# Designing an antibody against the RGS domain of RGS3

The target is the RGS domain of mouse Regulator of G-protein signaling 3, and the binder is an antibody Fv.

Target sequence: SLEKLLLHKYGLEVFQAFLRTEFSEENLEFWLACEDFKKVKSQSKMAAKAKKIFAEFIAIQACKEVNLDSYTREHTKENLQSITRGCFDLAQKRIFGLMEKDSYPRFLRSDLYLDLINQKKMSPPL

Starting design: VH: QVQLVQSGAEVKKPGASVKVSCKAFGYTFTPRQNHWVRQAPGQGLEWVGWINLYTGKTNYAQKFQGRVTMTRDTSISTAYMELSRLRSDDTAVYYCARIPEYSNKLDIWGQGTMVTVSS VL: DIQMTQSPSSVSASVGDRVTIACRASESVKFLLNWYQQRPGKAPQLLIYAASNLQSGVPSRFSGSGSGTDFTLTINSLQPEDFATYYCQQLWNRPLTFGGGTKLEIK

The predicted pose of the binder on its target:
Amino acid sequence: SLEKLLLHKYGLEVFQAFLRTEFSEENLEFWLACEDFKKVKSQSKMAAKAKKIFAEFIAIQACKEVNLDSYTREHTKENLQSITRGCFDLAQKRIFGLMEKDSYPRFLRSDLYLDLINQKKMSPPL
Amino acid sequence: QVQLVQSGAEVKKPGASVKVSCKAFGYTFTPRQNHWVRQAPGQGLEWVGWINLYTGKTNYAQKFQGRVTMTRDTSISTAYMELSRLRSDDTAVYYCARIPEYSNKLDIWGQGTMVTVSS
Amino acid sequence: DIQMTQSPSSVSASVGDRVTIACRASESVKFLLNWYQQRPGKAPQLLIYAASNLQSGVPSRFSGSGSGTDFTLTINSLQPEDFATYYCQQLWNRPLTFGGGTKLEIK
Repeated sequence: SLEKLLLHKYGLEVFQAFLRTEFSEENLEFWLACEDFKKVKSQSKMAAKAKKIFAEFIAIQACKEVNLDSYTREHTKENLQSITRGCFDLAQKRIFGLMEKDSYPRFLRSDLYLDLINQKKMSPPL
Repeated sequence: QVQLVQSGAEVKKPGASVKVSCKAFGYTFTPRQNHWVRQAPGQGLEWVGWINLYTGKTNYAQKFQGRVTMTRDTSISTAYMELSRLRSDDTAVYYCARIPEYSNKLDIWGQGTMVTVSS
Repeated sequence: DIQMTQSPSSVSASVGDRVTIACRASESVKFLLNWYQQRPGKAPQLLIYAASNLQSGVPSRFSGSGSGTDFTLTINSLQPEDFATYYCQQLWNRPLTFGGGTKLEIK
């Protein structure tokens, strides 16, 4: 599953490489940034990090803009009025779903994945 | 057999624009990505940019930002690169290259299109 | 931008020789590095992808190794048709960047 792939050290690395070859790495980078965000303990650092993540990945025409529907984008923008640990949870879930339905099936058929399995660096049942 | 066929050589004056085409021939699917790479005479390879053939999303090297436009017409499996405000140092062979479905490598290249910019 | 430095810039060798070409990235590109062969007047052709994987149809005398910042292309038992210019290219970050090339000449 995609969840298990992202927890596997080699799996994550190869999946990130695959997304970079498709020029869609912003999805995984956003997902990982959200995971790191949830680990921040200081409210001031949390607020600063939340604004940085939004500017980098969610704002219209952001340099690493991820593909979100307008409801999710506006919901996340509103969450920045009162920043909480969960302010990106909906966006993060949506982006995970995009990767699971689109990038992940292609990854499992890709040269990068098949070469990794053939070299026995990762167990095939993911 | 899969191949990319580019439009013919062009001679332009400084300040003009050029539009190069790159038509895919193959068995089943339009390529997912189309890349453009150029090579000035006697020099190395330089990436110009990329277009996603399904979404139309583009990304250009900074030095070409504002002067290059990449488009596609999926109905005829053709990608285009237009470079404006040409100058003499834009003289180069322009290659298109693509990534076929389920491949993540630039393994198919067009024959190249020579663009000469002379005053 | 990630700068790719190739060495040597040219090599003179005999048929049957083993040739090694180096490529260094200014920062880690992990394993996302390709090698291309370009014969005079022709488009580049992919030899190696993802640092060490041989492209289909490429002779087994070609091999690639390395990761991070330091990579090597090796040609075993050089043949007359290997007479070309070789380029490395990283795919880790945009813009995609190429090495300056290594011209292989036969003595």

The site is mostly helical, comprising target residues between E13 and E26, including the loop residue F23, and between R106 and K121. Binder residues are marked VH or VL, unmarked residues are the target's, and numbering is sequential along each chain. All structures and effects come from computational assessment of the interface, not from experiment.

## VH R32->Y and VH L106->N

What happens when VH R32->Y in CDR-H1 is paired with VH L106->N in CDR-H3? Predicted binding is greatly reduced from the start. VH R32 lay near the like-charged target R106, and VH L106 had no stable contact. The variant cannot be placed reliably, so contacts offer no explanation.

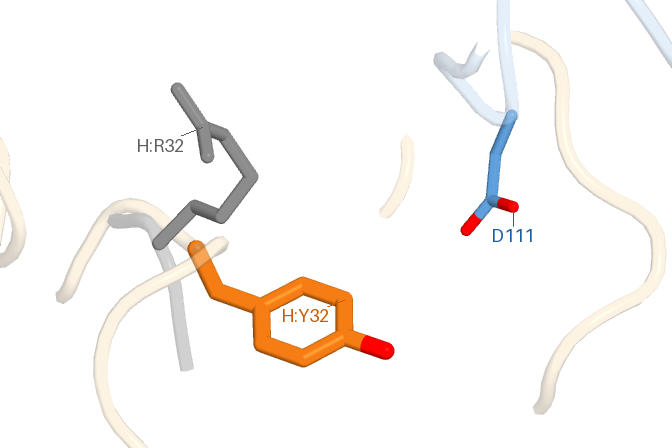
VH R32->Y near target D111, with the old binder overlaid on the new pose (old side chain gray, new orange, target blue). Dashes in these pictures mark polar contacts in a single prediction; only those that persist from model to model count as bonds in the text.

## VH K105->N and VL R94->L

How do the charge-removing substitutions VH K105->N and VL R94->L fare? They are expected to reduce affinity sharply. VH K105 formed a salt bridge with D111, while VL R94 paired with E25 and rested against F23. No dependable pose remains, plausibly because these acids lose their partners.

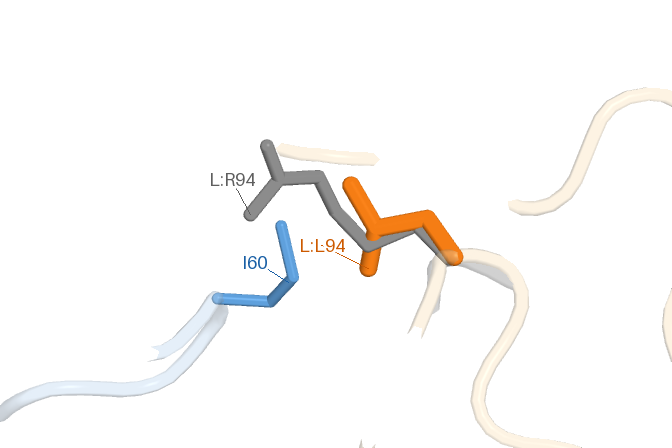
VL R94->L with target I60, the old binder overlaid on the new pose.

## VL N53->K and VL L91->A

What about VL N53->K in CDR-L2 with VL L91->A in CDR-L3? This design is expected to be a much weaker binder. VL N53 only grazed D115 and Q119, as VL L91 did R20. Such faint contacts do not explain why the pose becomes uncertain.

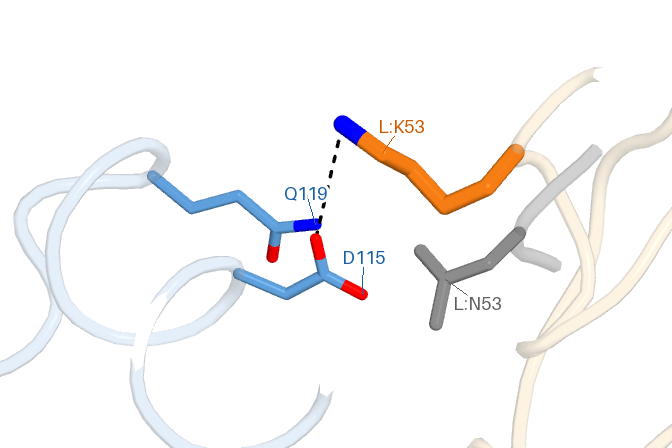
VL N53->K with target D115 and Q119.

## VH T55->I and VL N53->F

Do the hydrophobic substitutions VH T55->I and VL N53->F help or hurt? They are expected to enhance affinity, and this design becomes the current lead. Where asparagine hardly reached, VL F53 lies against D115, L116 and Q119, and VH N104 gains a hydrogen bond to the L112 backbone. The ring probably suits the nonpolar surface of L116. VH position 55 has no stable contact before or after, but its contribution cannot be separated.

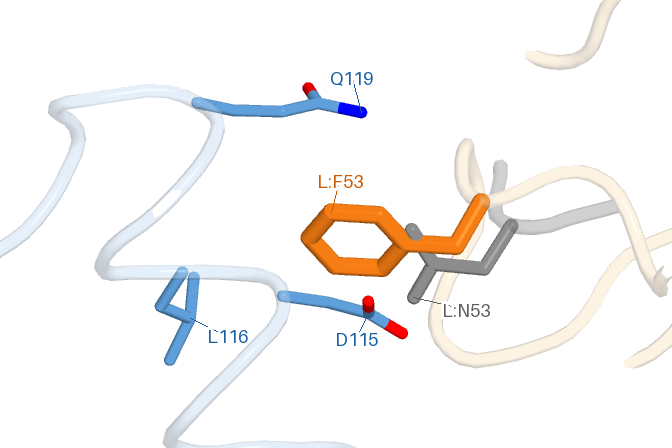
VL N53->F with target D115, L116 and Q119.

## VH Y102->F and VH D107->G

Within CDR-H3, what do VH Y102->F and VH D107->G do? Predicted binding is essentially unchanged, and the current lead stays. The ring still meets R106 and R109, but without its hydroxyl it loses the hydrogen bond to R109. New links from VH R32 to E22 and VH S103 to D111 may compensate. VH position 107 has no lasting contact either way.

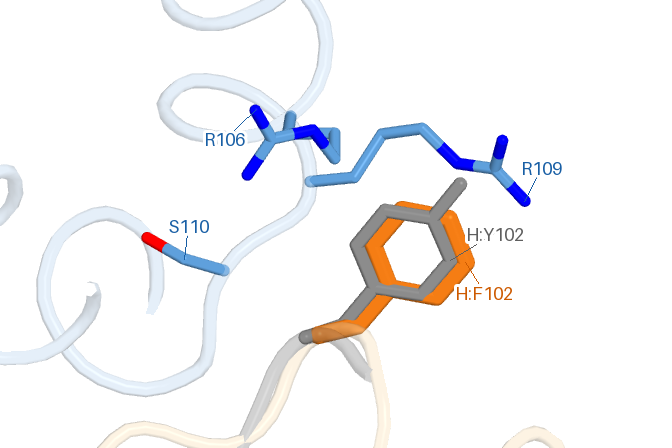
VH Y102->F with target R106, R109 and S110.

## VH D107->G and VL N93->G

What if VH D107->G comes with VL N93->G instead? Affinity is expected to stay about the same, so neither is adopted here. VL position 93 skims R20 before and after, and VH position 107 remains unengaged, although VL L91 loses its contact with T21.

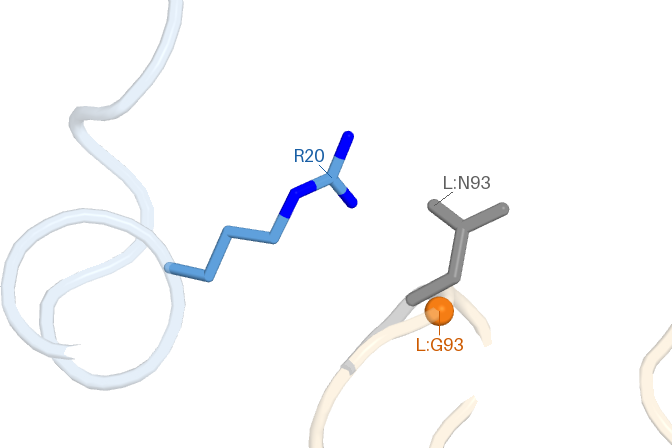
VL N93->G with target R20.

## VH R32->W and VL N93->D

How does the interface respond to VH R32->W and VL N93->D? Predicted binding is reduced. The like charge near R106 disappears and VL D93 forms a salt bridge with R20, but the tryptophan finds no stable partner. Meanwhile VH H35 loses F23, VH K57 loses its salt bridge with E26, and VH N104 loses its hydrogen bond to T21, which may outweigh the gains.

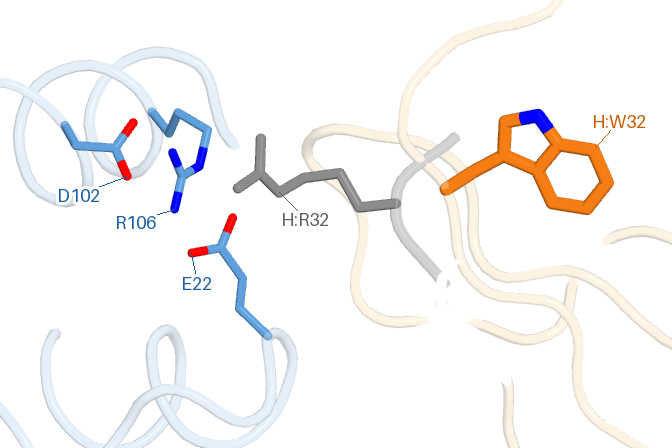
VH R32->W with target E22, D102 and R106.

## VH R32->Y, VH S103->K and VL F53->R

What follows from combining VH R32->Y, VH S103->K and VL F53->R? A far weaker binder is expected. VH R32 sat near R106, VH S103 brushed D111, and VL F53 covered the patch around L116. With no trustworthy new pose, the loss cannot be assigned to any one substitution.

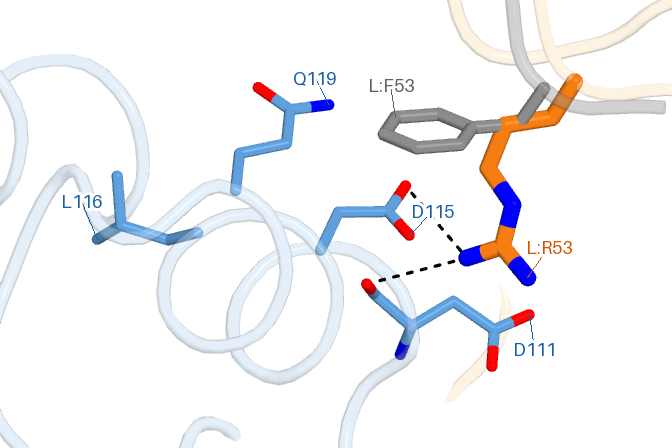
VL F53->R with target D111, D115, L116 and Q119.

## VL F31->W, VL L32->M and VL L91->T

What comes of reshaping CDR-L1 and CDR-L3 with VL F31->W, VL L32->M and VL L91->T? Predicted binding is strongly reduced. Together the original residues fitted against A17, T21 and L112. The new pose is unreliable, but altered bulk and polarity may spoil that close fit.

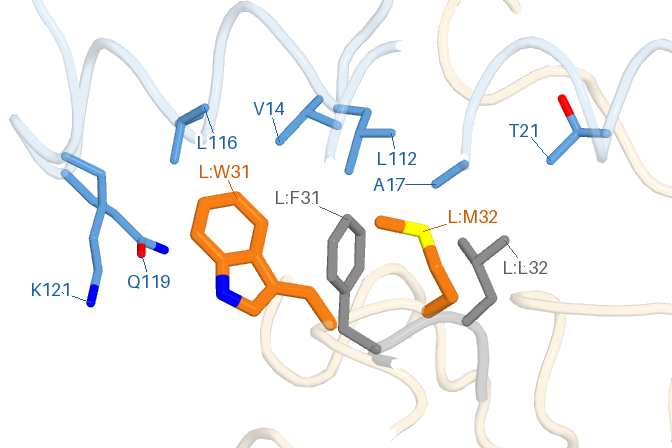
VL F31->W and VL L32->M with target V14, A17, T21 and L112.

## VH P31->D and VL F53->R

How do the charge-adding substitutions VH P31->D and VL F53->R perform? They are expected to reduce affinity greatly. VL R53 forms a salt bridge with D115 but gives up L116, while VH position 31 still lacks a stable contact. The VH H35, K57 and N104 links to F23, E26 and T21 again drop out. The new charge pair seems a poor trade, though the aspartate may share the blame.

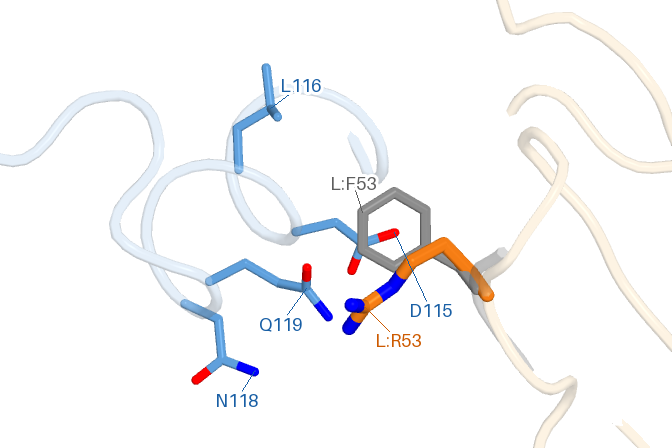
VL F53->R with target D115, L116, N118 and Q119.

## VH N104->H and VL Y49->R

What does VH N104->H do alongside the framework substitution VL Y49->R? The design is expected to be a much weaker binder. Histidine stays against T21 and L112 but loses asparagine's hydrogen bonds to T21 and the D111 backbone. Arginine trades tyrosine's hydrogen bonds to D115 and the D111 backbone for a D115 salt bridge. Hydrogen-bond geometry may matter more here than charge.

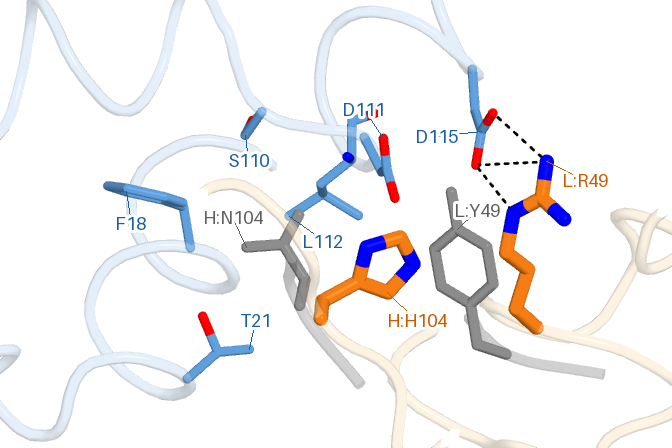
VH N104->H and VL Y49->R with target T21, D111, L112 and D115.

## VH E101->W and VL R94->V

What if VH E101->W and VL R94->V make both CDR3 loops more hydrophobic? Predicted binding is sharply reduced. VH E101 only brushed R106, whereas VL R94 engaged F23 and E25. As in the earlier design lacking this arginine, the pose is uncertain, which suggests an anchoring role without isolating it.

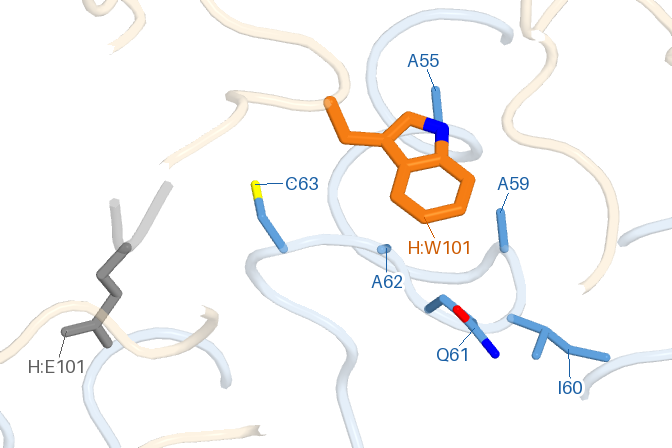
VH E101->W with target A59, I60 and Q61, the old binder overlaid on the new pose.

## VH R32->Y, VH Q33->S and VH Y102->F

Where do VH R32->Y, VH Q33->S and VH Y102->F take the design? They are expected to reduce affinity by a wide margin. VH Y32 finds no stable partner, and serine loses glutamine's contacts with E22 and the T21 backbone, perhaps for lack of reach. The binder shifts, moving VH F102 from R106 and R109 to A17, F18, T21 and L112.

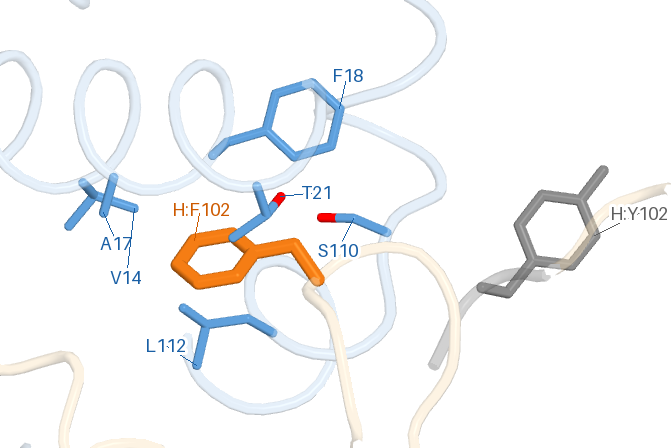
VH Y102->F with target A17, F18, T21 and L112, the old binder overlaid on the new pose.

## VH R32->Y and VH Y102->F

And VH R32->Y with VH Y102->F, leaving the glutamine intact? Predicted binding is reduced against the current lead, though less severely, which supports a role for VH Q33. VH F102 stays on R106 and R109 without the hydroxyl's hydrogen bond, and VH Y32 remains unengaged. The VH H35, K57 and N104 links are lost once more.

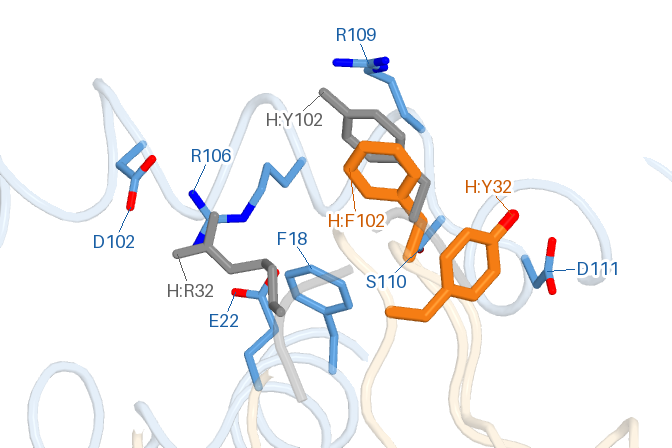
VH Y102->F and VH R32->Y with target E22, R106, R109 and S110.

## VH W50->V, VH E101->Y and VL F53->T

What is the effect of VH W50->V, VH E101->Y and VL F53->T? This is expected to be a far weaker binder. VH W50 lay against F23, VL F53 covered L116, and VH E101 grazed R106. No reliable pose emerges, possibly because small branched side chains cannot fill the space the rings leave.

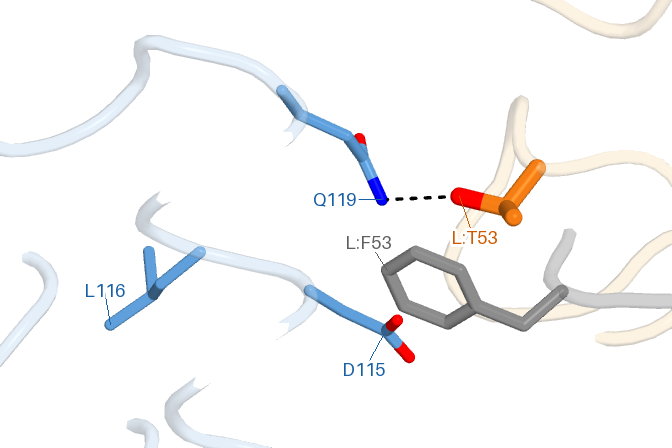
VL F53->T with target D115, L116 and Q119.

## VH F29->L, VH Y54->D and VL N93->G

Do VH F29->L, VH Y54->D and VL N93->G make a difference? Predicted binding is improved, and all three join the current lead. Neither VH position has a stable target contact before or after, and VL G93 still only skims R20. Its neighbors gain contacts, VL W92 with A17 and VL R94 with the F23 backbone. Glycine may let CDR-L3 adjust, but it brought no gain in its earlier pairing, so the cause remains open.

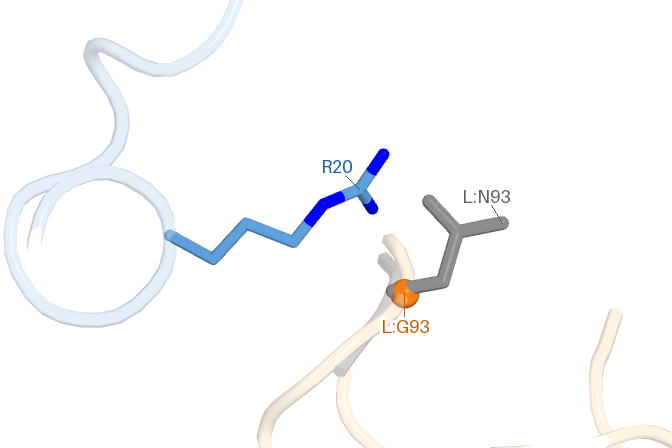
VL N93->G beside target R20.

## VH R32->Y and VH D107->G

On this background, how do VH R32->Y and VH D107->G fare? They are expected to enhance affinity slightly, and both are kept. VH R32 had no stable contact in the current lead, whereas tyrosine rests against R106, and aromatic rings often pair well with arginine. VH position 107 stays unengaged. Since earlier designs with this tyrosine fared poorly, any benefit probably depends on the surrounding substitutions.

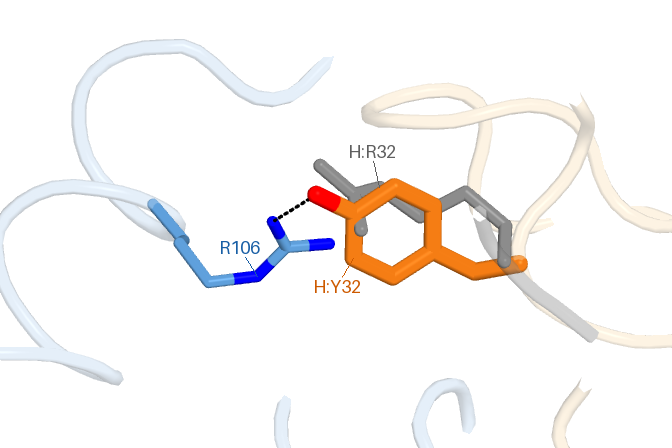
VH R32->Y with target R106.

## The resulting design

The best design carries VH F29->L, R32->Y, Y54->D, T55->I and D107->G, plus VL N53->F and N93->G. It is expected to be a much stronger binder than the start, and its interface is confidently modelled.

Final sequence: VH: QVQLVQSGAEVKKPGASVKVSCKAFGYTLTPYQNHWVRQAPGQGLEWVGWINLDIGKTNYAQKFQGRVTMTRDTSISTAYMELSRLRSDDTAVYYCARIPEYSNKLGIWGQGTMVTVSS VL: DIQMTQSPSSVSASVGDRVTIACRASESVKFLLNWYQQRPGKAPQLLIYAASFLQSGVPSRFSGSGSGTDFTLTINSLQPEDFATYYCQQLWGRPLTFGGGTKLEIK

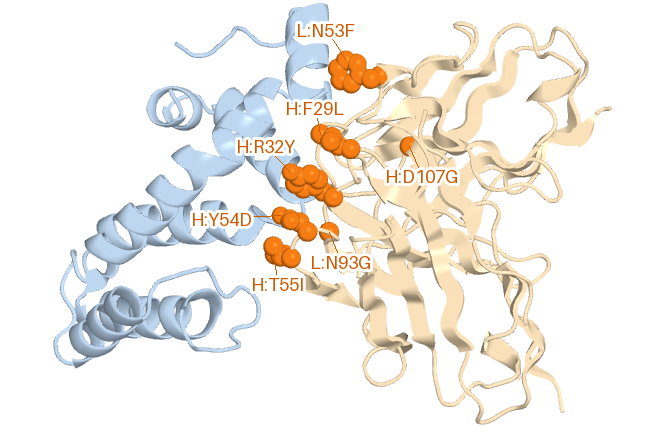
The final complex, with the target pale blue, the binder pale orange and substituted side chains as orange spheres.

## What this target wants from a binder

The predictions favor an aromatic and nonpolar enclosure for F23, built from VH H35, W47 and W50 with VL L96 and the long side chain of VL R94. They also favor phenylalanine at VL position 53 against L116, and close-fitting hydrophobic residues at VL positions 31, 32, 91 and 92 around A17 and T21. Aromatic rings at VH position 102 and, in a suitable background, VH position 32 meet R106.

The favored designs keep positive charges at VH K57, VH K105 and VL R94, facing E26, D111 and E25 respectively, and in the final model VH E101 pairs with R106. Neutral hydrogen bonding comes from VH Q33, VH N104 and VL Y49.

The predictions argue against removing those positive charges, shrinking the contacting rings, or gaining a salt bridge at the cost of existing packing and hydrogen bonds. Because the substitutions come in groups, these preferences for individual positions remain inferences.